Mutations in a nanobody designed against the HicA toxin

The target was HicA, the toxin of a Fibrobacter toxin-antitoxin system.

Target sequence: MFYFSKNREINDFCNELVNSHLWEYSRRGKHISIKRTIKETTLNLTVPTTPSDPDAALRFRNKYRRLIRQYLIDNNIISA

Starting nanobody, numbered sequentially along the chain: QVQLVETGGGLVQAGGSLRLSCATSGFDIKDFVMGWYRQAPGKERELVASITRYGIADYADSVKGRFTISRDNAKNTISLEMNSLKPDDTAVYYCNIILGPGMTLDNWGQGTQVTVSS

This is the structural model for those sequences.
């Protein structure tokens, strides 16, 4: 288990991605991210470590979804 | 275009076995976590088995010890070996990419019907 965020939902979401071998934990200084390399493309998503907003988990999951969707479109796996 | 084609379903008596196959095209499964889902009439589609890029499998509690998921990256296929089948396993079975918790492609195949009689 890795520490990603004070927000429990974000922390659980990120750990599920790492534990399922979808993504990797990444730390550069105080910045914590999840990242994944598919072929020659590296996807990187910075994790909000101390969000104060009650909708932070929903916004993070949506940011993740948009990142993945864009990758799938760019690689002709799905249509825009 | 992504295509997901499920085969291998059928009618079998309780205690019987089936092997399902999922032929994929339009992407390389080697890059993704893959899963088998099922949907019984009037119920939500549910994840029954998953397999990571490295071959690590996980199962829903209701099928543990009875089902085995496998992948063949060279053939771009995944399989589900189902043993000790129960009437509660009756459903249409589907494969898909697992993109995250509760996240798949919106695109689904036709599925393959599994019917287990008592």
């Amino acid at each position: 288990m890795f520490y990603f965020s004070k927000n429990r939902e974000i922390n659980d979401f990120c750990n599920e991605l790492v534990n399922s071998h979808l993504w990797e934990y990444s730390r550069r200084g105080k910045h914590i991210s999840i990242k994944r390399t598919i072929k020659e493309t590296t996807l990187n998503l910075t994790v909000p470590t101390t969000p104060s907003d009650p909708d932070a988990a929903l916004r993070f999951r949506n940011k993740y979804r948009r990142l993945i969707r864009q990758y799938l479109i760019d690689n002709n796996i799905i249509s825009a | 275009q992504v295509q997901l084609v499920e085969t291998g379903g059928g009618l079998v008596q309780a205690g019987g076995s089936l092997r399902l196959s999922c032929a994929t095209s339009g992407f390389d499964i080697k890059d993704f976590v893959m899963g088998w889902y099922r949907q019984a009439p009037g119920k939500e589609r549910e994840l029954v088995a998953s397999i990571t890029r490295y071959g690590i499998a996980d199962y829903a509690d209701s099928v543990k010890g009875r089902f085995t998921i496998s992948r063949d990256n060279a053939k771009n296929t995944i399989s589900l070996e189902m043993n000790s089948l129960k009437p509660d396993d009756t459903a249409v079975y589907y494969c898909n990419i697992i993109l995250g918790p509760g996240m798949t492609l919106d695109n689904w195949g036709q599925g393959t019907q599994v019917t287990v009689s008592s």

Every structure and binding outcome described here was computed rather than measured.

The first mutant combined I98L and G100F in CDR3 and was a much poorer predicted binder than the starting design, which served as the reference. Binder I98 had grazed target L22, and G100 had lain loosely against target L17, L22 and Y64. The mutant could not be placed reliably on the target. A phenyl ring may have crowded the space around the glycine, but the mutations were not tested separately.

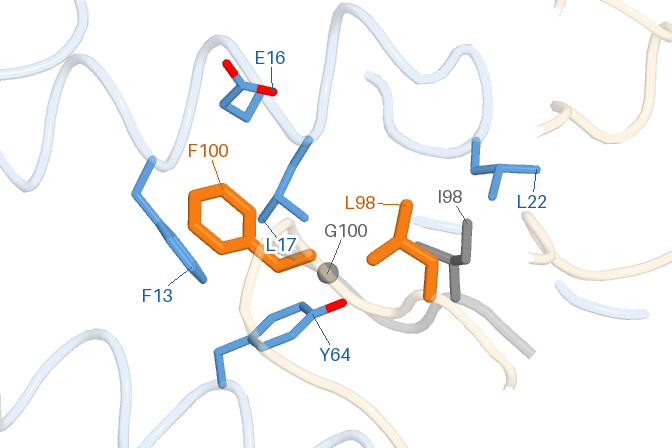
G100F and I98L near target F13, E16, L17, L22 and Y64, with old side chains in gray, new ones in orange and target residues in blue. Dashes in these pictures mark polar contacts in a single prediction; the text counts only contacts that most of the models share.

L99N with G100A, also in CDR3, was predicted to weaken binding greatly, and no dependable complex emerged. Binder L99 had made a backbone hydrogen bond to target Y64 and rested against I68 and L72 on the same helix. Asparagine is similar to leucine in size but polar, and so probably suited this hydrophobic patch badly.

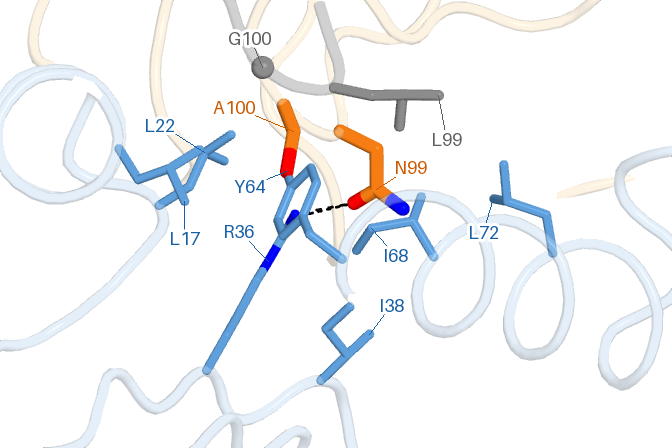
L99N and G100A with target L17, L22, Y64, I68 and L72.

The CDR1 pair G26S and F32L gave a much poorer predicted binder, with no well-defined position on the target. Binder G26 had only brushed target N76 and I77, whereas F32 had leaned against L72 and I77. Leucine is hydrophobic too, but may have been unable to replace the broad face of the ring.

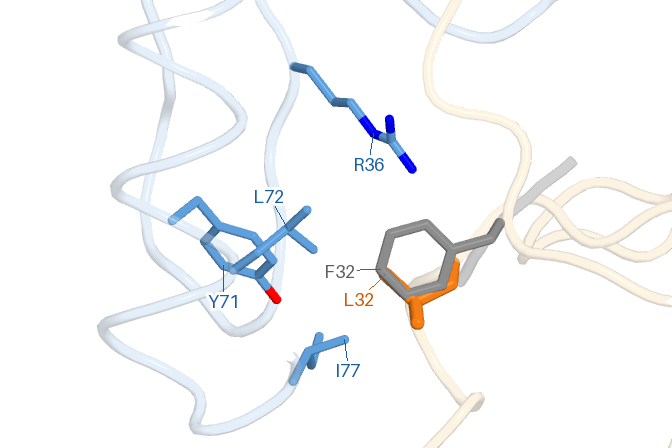
F32L with target R36, Y71, L72 and I77.

G100A on its own was predicted to strengthen binding, and this mutant became the reference. In place of glycine's faint contacts, the alanine settled against target F13 and Y64. Binder V33 and T52 gained contact with target S20, and Q1 formed a backbone hydrogen bond with N76, although P101 lost L17 and M103 lost F13. The methyl group probably filled a small hydrophobic gap. The result also pointed to L99N as the likely liability in the earlier pair.

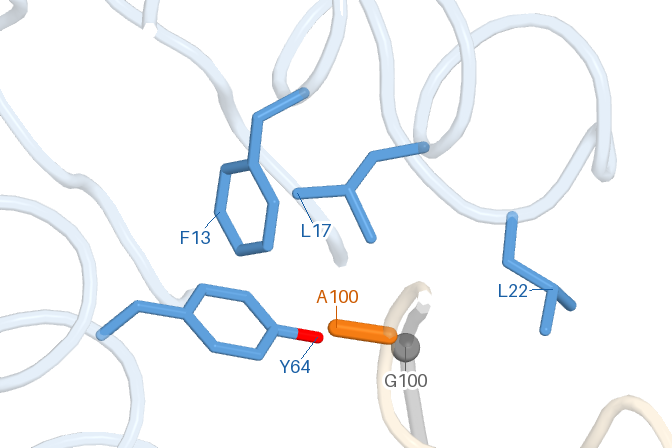
G100A with target F13, L17, L22 and Y64.

Combining F32L with the CDR3 mutation L105A was predicted to weaken binding sharply. In the reference, binder F32 lay against target L72, and L105 lightly touched L72 and I78. The mutant had no trustworthy binding geometry, perhaps because both mutations removed hydrophobic surface from around L72.

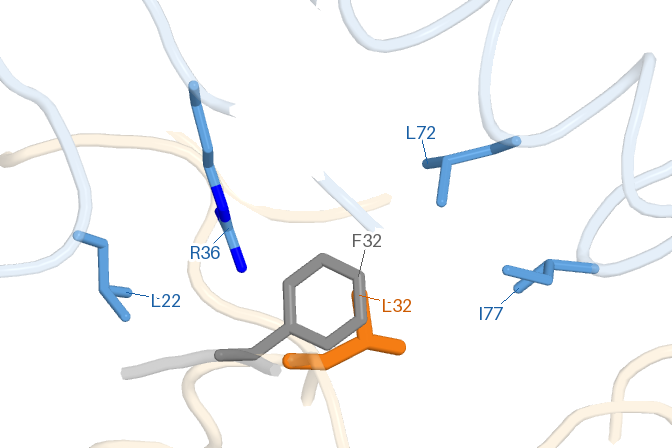
F32L with target L22, R36, L72 and I77.

G26R, in CDR1, made a poorer predicted binder. Like the glycine, the arginine only skimmed target N76 and I77. Binder D31 gained a salt bridge with target K39, and L105 closed on I78, but the nanobody's N-terminus lost hydrogen bonds, from Q1 to N76 and S79 and from V2 to I77. The added side chain seemed to disturb that neighbouring attachment.

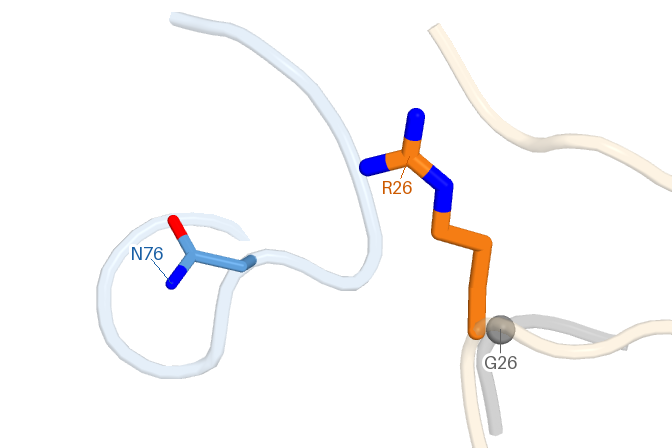
G26R beside target N76.

The mutation F32H was predicted to weaken binding. The histidine formed a hydrogen bond to target R36 but gave up phenylalanine's contact with L72. This suggested that hydrophobic contact was worth more here than a new polar bond.

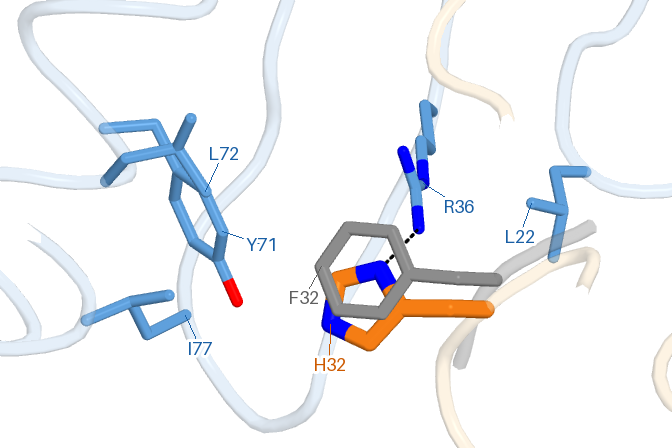
F32H with target L22, R36, Y71, L72 and I77.

With L99Q and P101M in CDR3, the nanobody was a far poorer predicted binder and could not be modelled convincingly in complex. Binder P101 had sat against target F13 and E16, with a backbone hydrogen bond to R61. Glutamine at 99 again offered an amide to the hydrophobic I68 and L72, a plausible cause, though the loss of the rigid proline could have contributed.

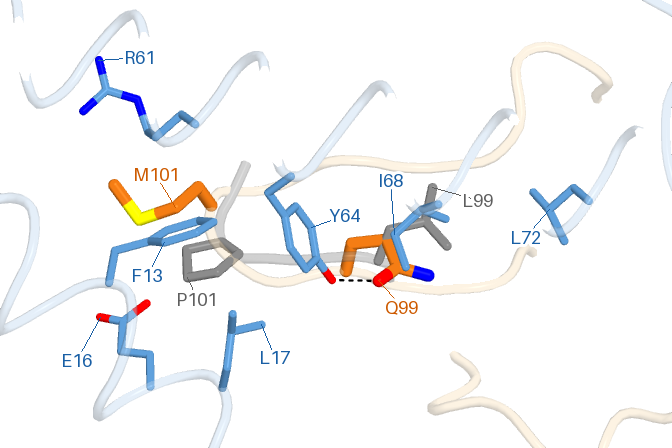
L99Q and P101M with target F13, E16, L17, R61, Y64, I68 and L72.

L99V yielded a poorer predicted binder. The valine kept the backbone hydrogen bond to target Y64 and the contact with I68 but no longer reached L72. Binder M103 gained contact with target F13 and R61, while P101 lost its hydrogen bond to R61 and V33 left S20. Position 99 apparently needed leucine's length and shape as well as its hydrophobicity.

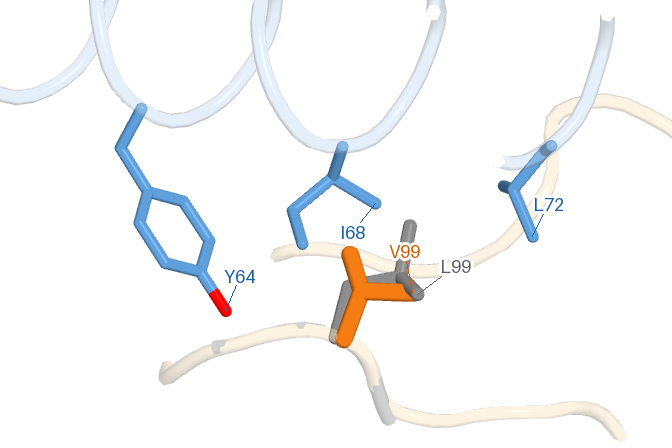
L99V with target Y64, I68 and L72.

G102T, in CDR3, was predicted to weaken binding severely. The glycine had grazed target R61, and the threonine made no lasting contact. Farther away, binder Q1 lost its bond with target N76, and V33 and T52 parted from S20. Glycine allows backbone angles that a branched residue resists, so the loop may have depended on it for its shape.

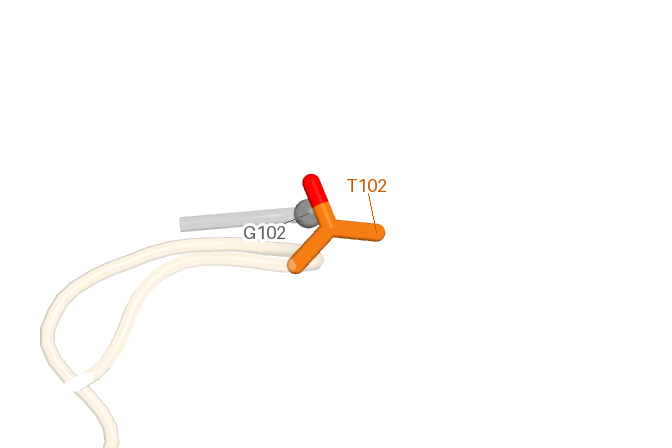
G102T, with no target residue near enough to be drawn.

P101R produced a better predicted binder and was carried forward with G100A as the reference. The arginine gave up proline's contact with target F13, but still lay along E16, kept the backbone hydrogen bond to R61 and added a salt bridge with E16. That charge pairing presumably outweighed the contacts lost between binder L99 and target L72 and between A100 and Y64.

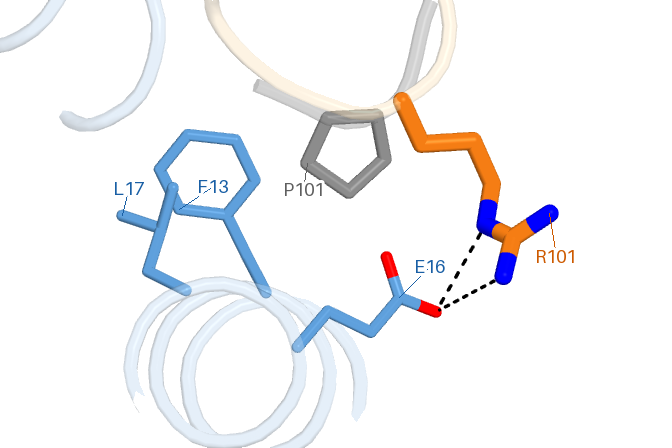
P101R with target F13, E16 and L17.

V33P in CDR1 together with T52R in CDR2 left predicted binding about the same, and neither was kept. Both original residues had rested on target S20. The proline shifted to H21, while the arginine stayed on S20 and added a hydrogen bond to the backbone of N19. Binder I98 engaged target H21 and L99 regained L72, but Y54 lost H21 and F32 lost L72. The gains and losses appeared to cancel.

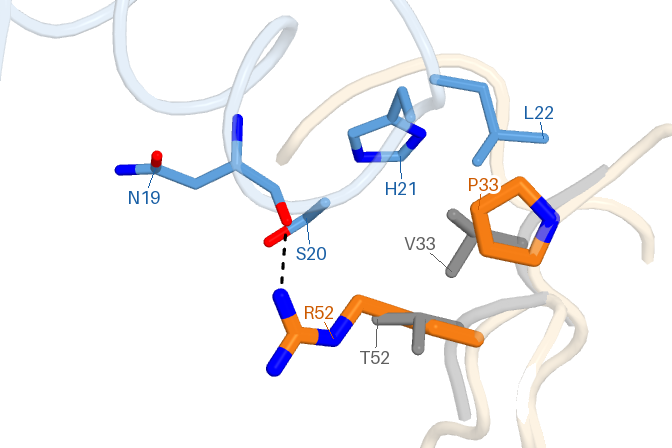
V33P and T52R with target N19, S20, H21 and L22.

G26V with D31G, both in CDR1, made a much poorer predicted binder. Glycine at 31 retained the backbone hydrogen bond to target R36 but lost aspartate's contact with I38. The valine touched N76 and I77 only lightly and, as with G26R, binder Q1 and V2 lost their hydrogen bonds to those residues. Binder R53 also came near the like-charged target R36. New contacts from M103 to target F13 and from T104 to R65 did not compensate, and either mutation could have been responsible.

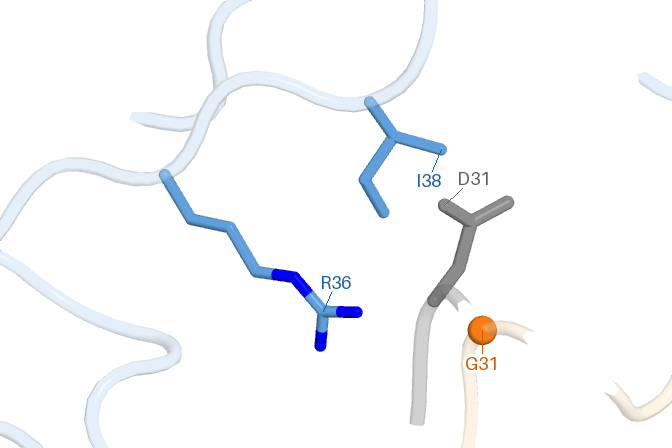
D31G with target R36 and I38.

The pair T52N and R101S was predicted to weaken binding. The asparagine only brushed target S20 and H21, where threonine had sat firmly on S20. The serine preserved the backbone hydrogen bond to R61 but lost both the contact and the salt bridge with E16. This fitted the value of arginine at 101, although T52N may have shared the cost.

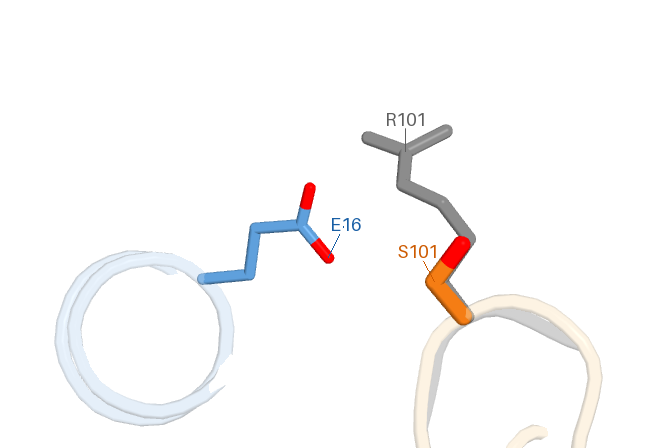
R101S beside target E16.

K30F in CDR1 and T104P in CDR3 together gave a better predicted binder, and both joined the reference. Neither original residue had held a persistent contact, nor did the proline, and the phenylalanine merely grazed target L22. Elsewhere, binder A100 regained target Y64 and L105 settled against I78, although R53 lay near the like-charged R36. The mutated residues' own contacts did not explain the gain. Proline may have steadied CDR3, or removing lysine may have eased repulsion from target K39, but neither effect was isolated.

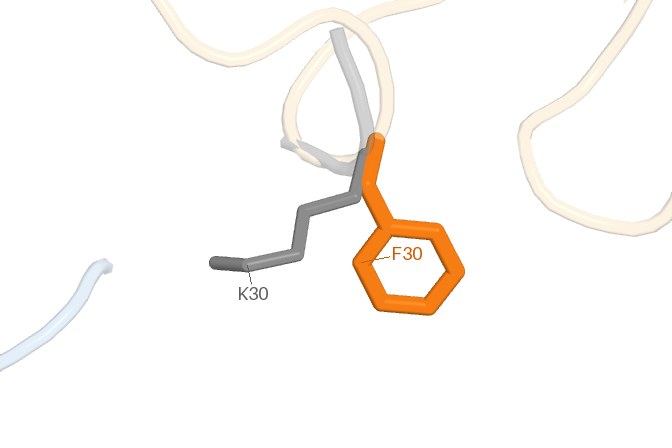
K30F, with no target residue near enough to be drawn.

D31E with A100Y was predicted to weaken binding greatly. The glutamate kept the backbone hydrogen bond to target R36 and the contact with I38, but formed a salt bridge with R36 instead of the one aspartate had made with K39. The tyrosine touched F13 and E16 rather than F13 and Y64, and binder R101 and M103 both lost their hold on target R61. Along with the earlier G100F mutant, this suggested that a ring was too large for position 100, though neither ring was tried alone.

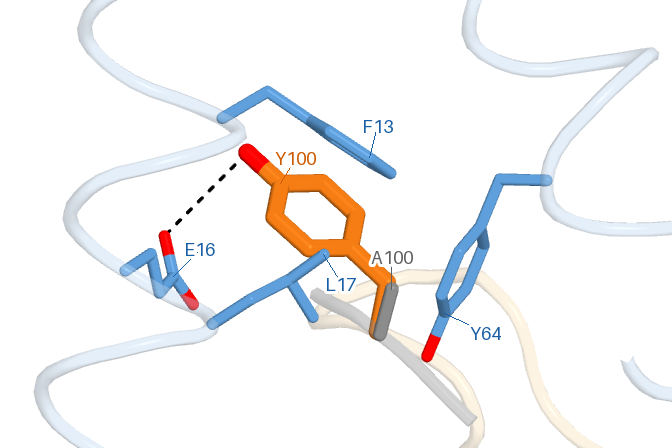
A100Y with target F13, E16, L17 and Y64.

The best design overall carried K30F, G100A, P101R and T104P. It was a far better predicted binder than the starting nanobody, and its interface was modelled with confidence.

Its sequence was: QVQLVETGGGLVQAGGSLRLSCATSGFDIFDFVMGWYRQAPGKERELVASITRYGIADYADSVKGRFTISRDNAKNTISLEMNSLKPDDTAVYYCNIILARGMPLDNWGQGTQVTVSS

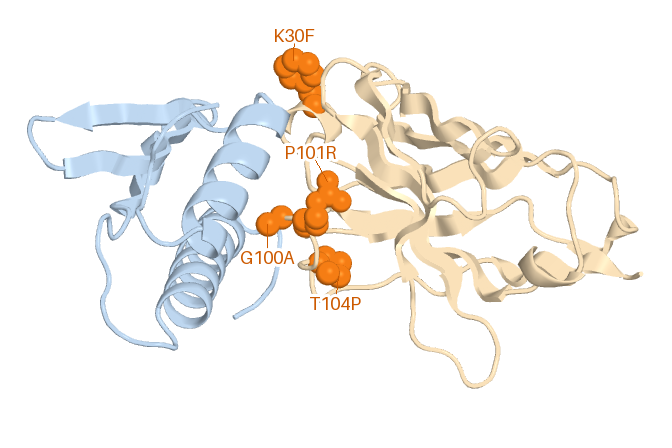
The whole final complex, with the target in pale blue, the binder in pale orange and the side chains that differ from the start as orange spheres.

The predictions favored a CDR3 closely fitted to the target's helices: leucine at 99 against I68, a small alanine at 100 against F13 and Y64, arginine at 101 paired with E16, and glycine at 102. Binder M103 lay against target F13, R61, Y64 and R65, L105 met I78, and D106 paired with R69, though these positions were not varied alone. In CDR1, the predictions favored phenylalanine at 32 against target L72, aspartate at 31 beside R36, I38 and K39, and glycine at 26, with binder Q1 and V2 bonded to the backbone of N76 and I77. Phenylalanine at 30 and proline at 104 were supported only as a pair. The changes to avoid, on these predictions, were a polar or shorter residue at 99, a polar ring at 32, arginine at 26 and threonine at 102, and probably also a bulky ring at 100, leucine at 32 or the loss of the positive charge at 101.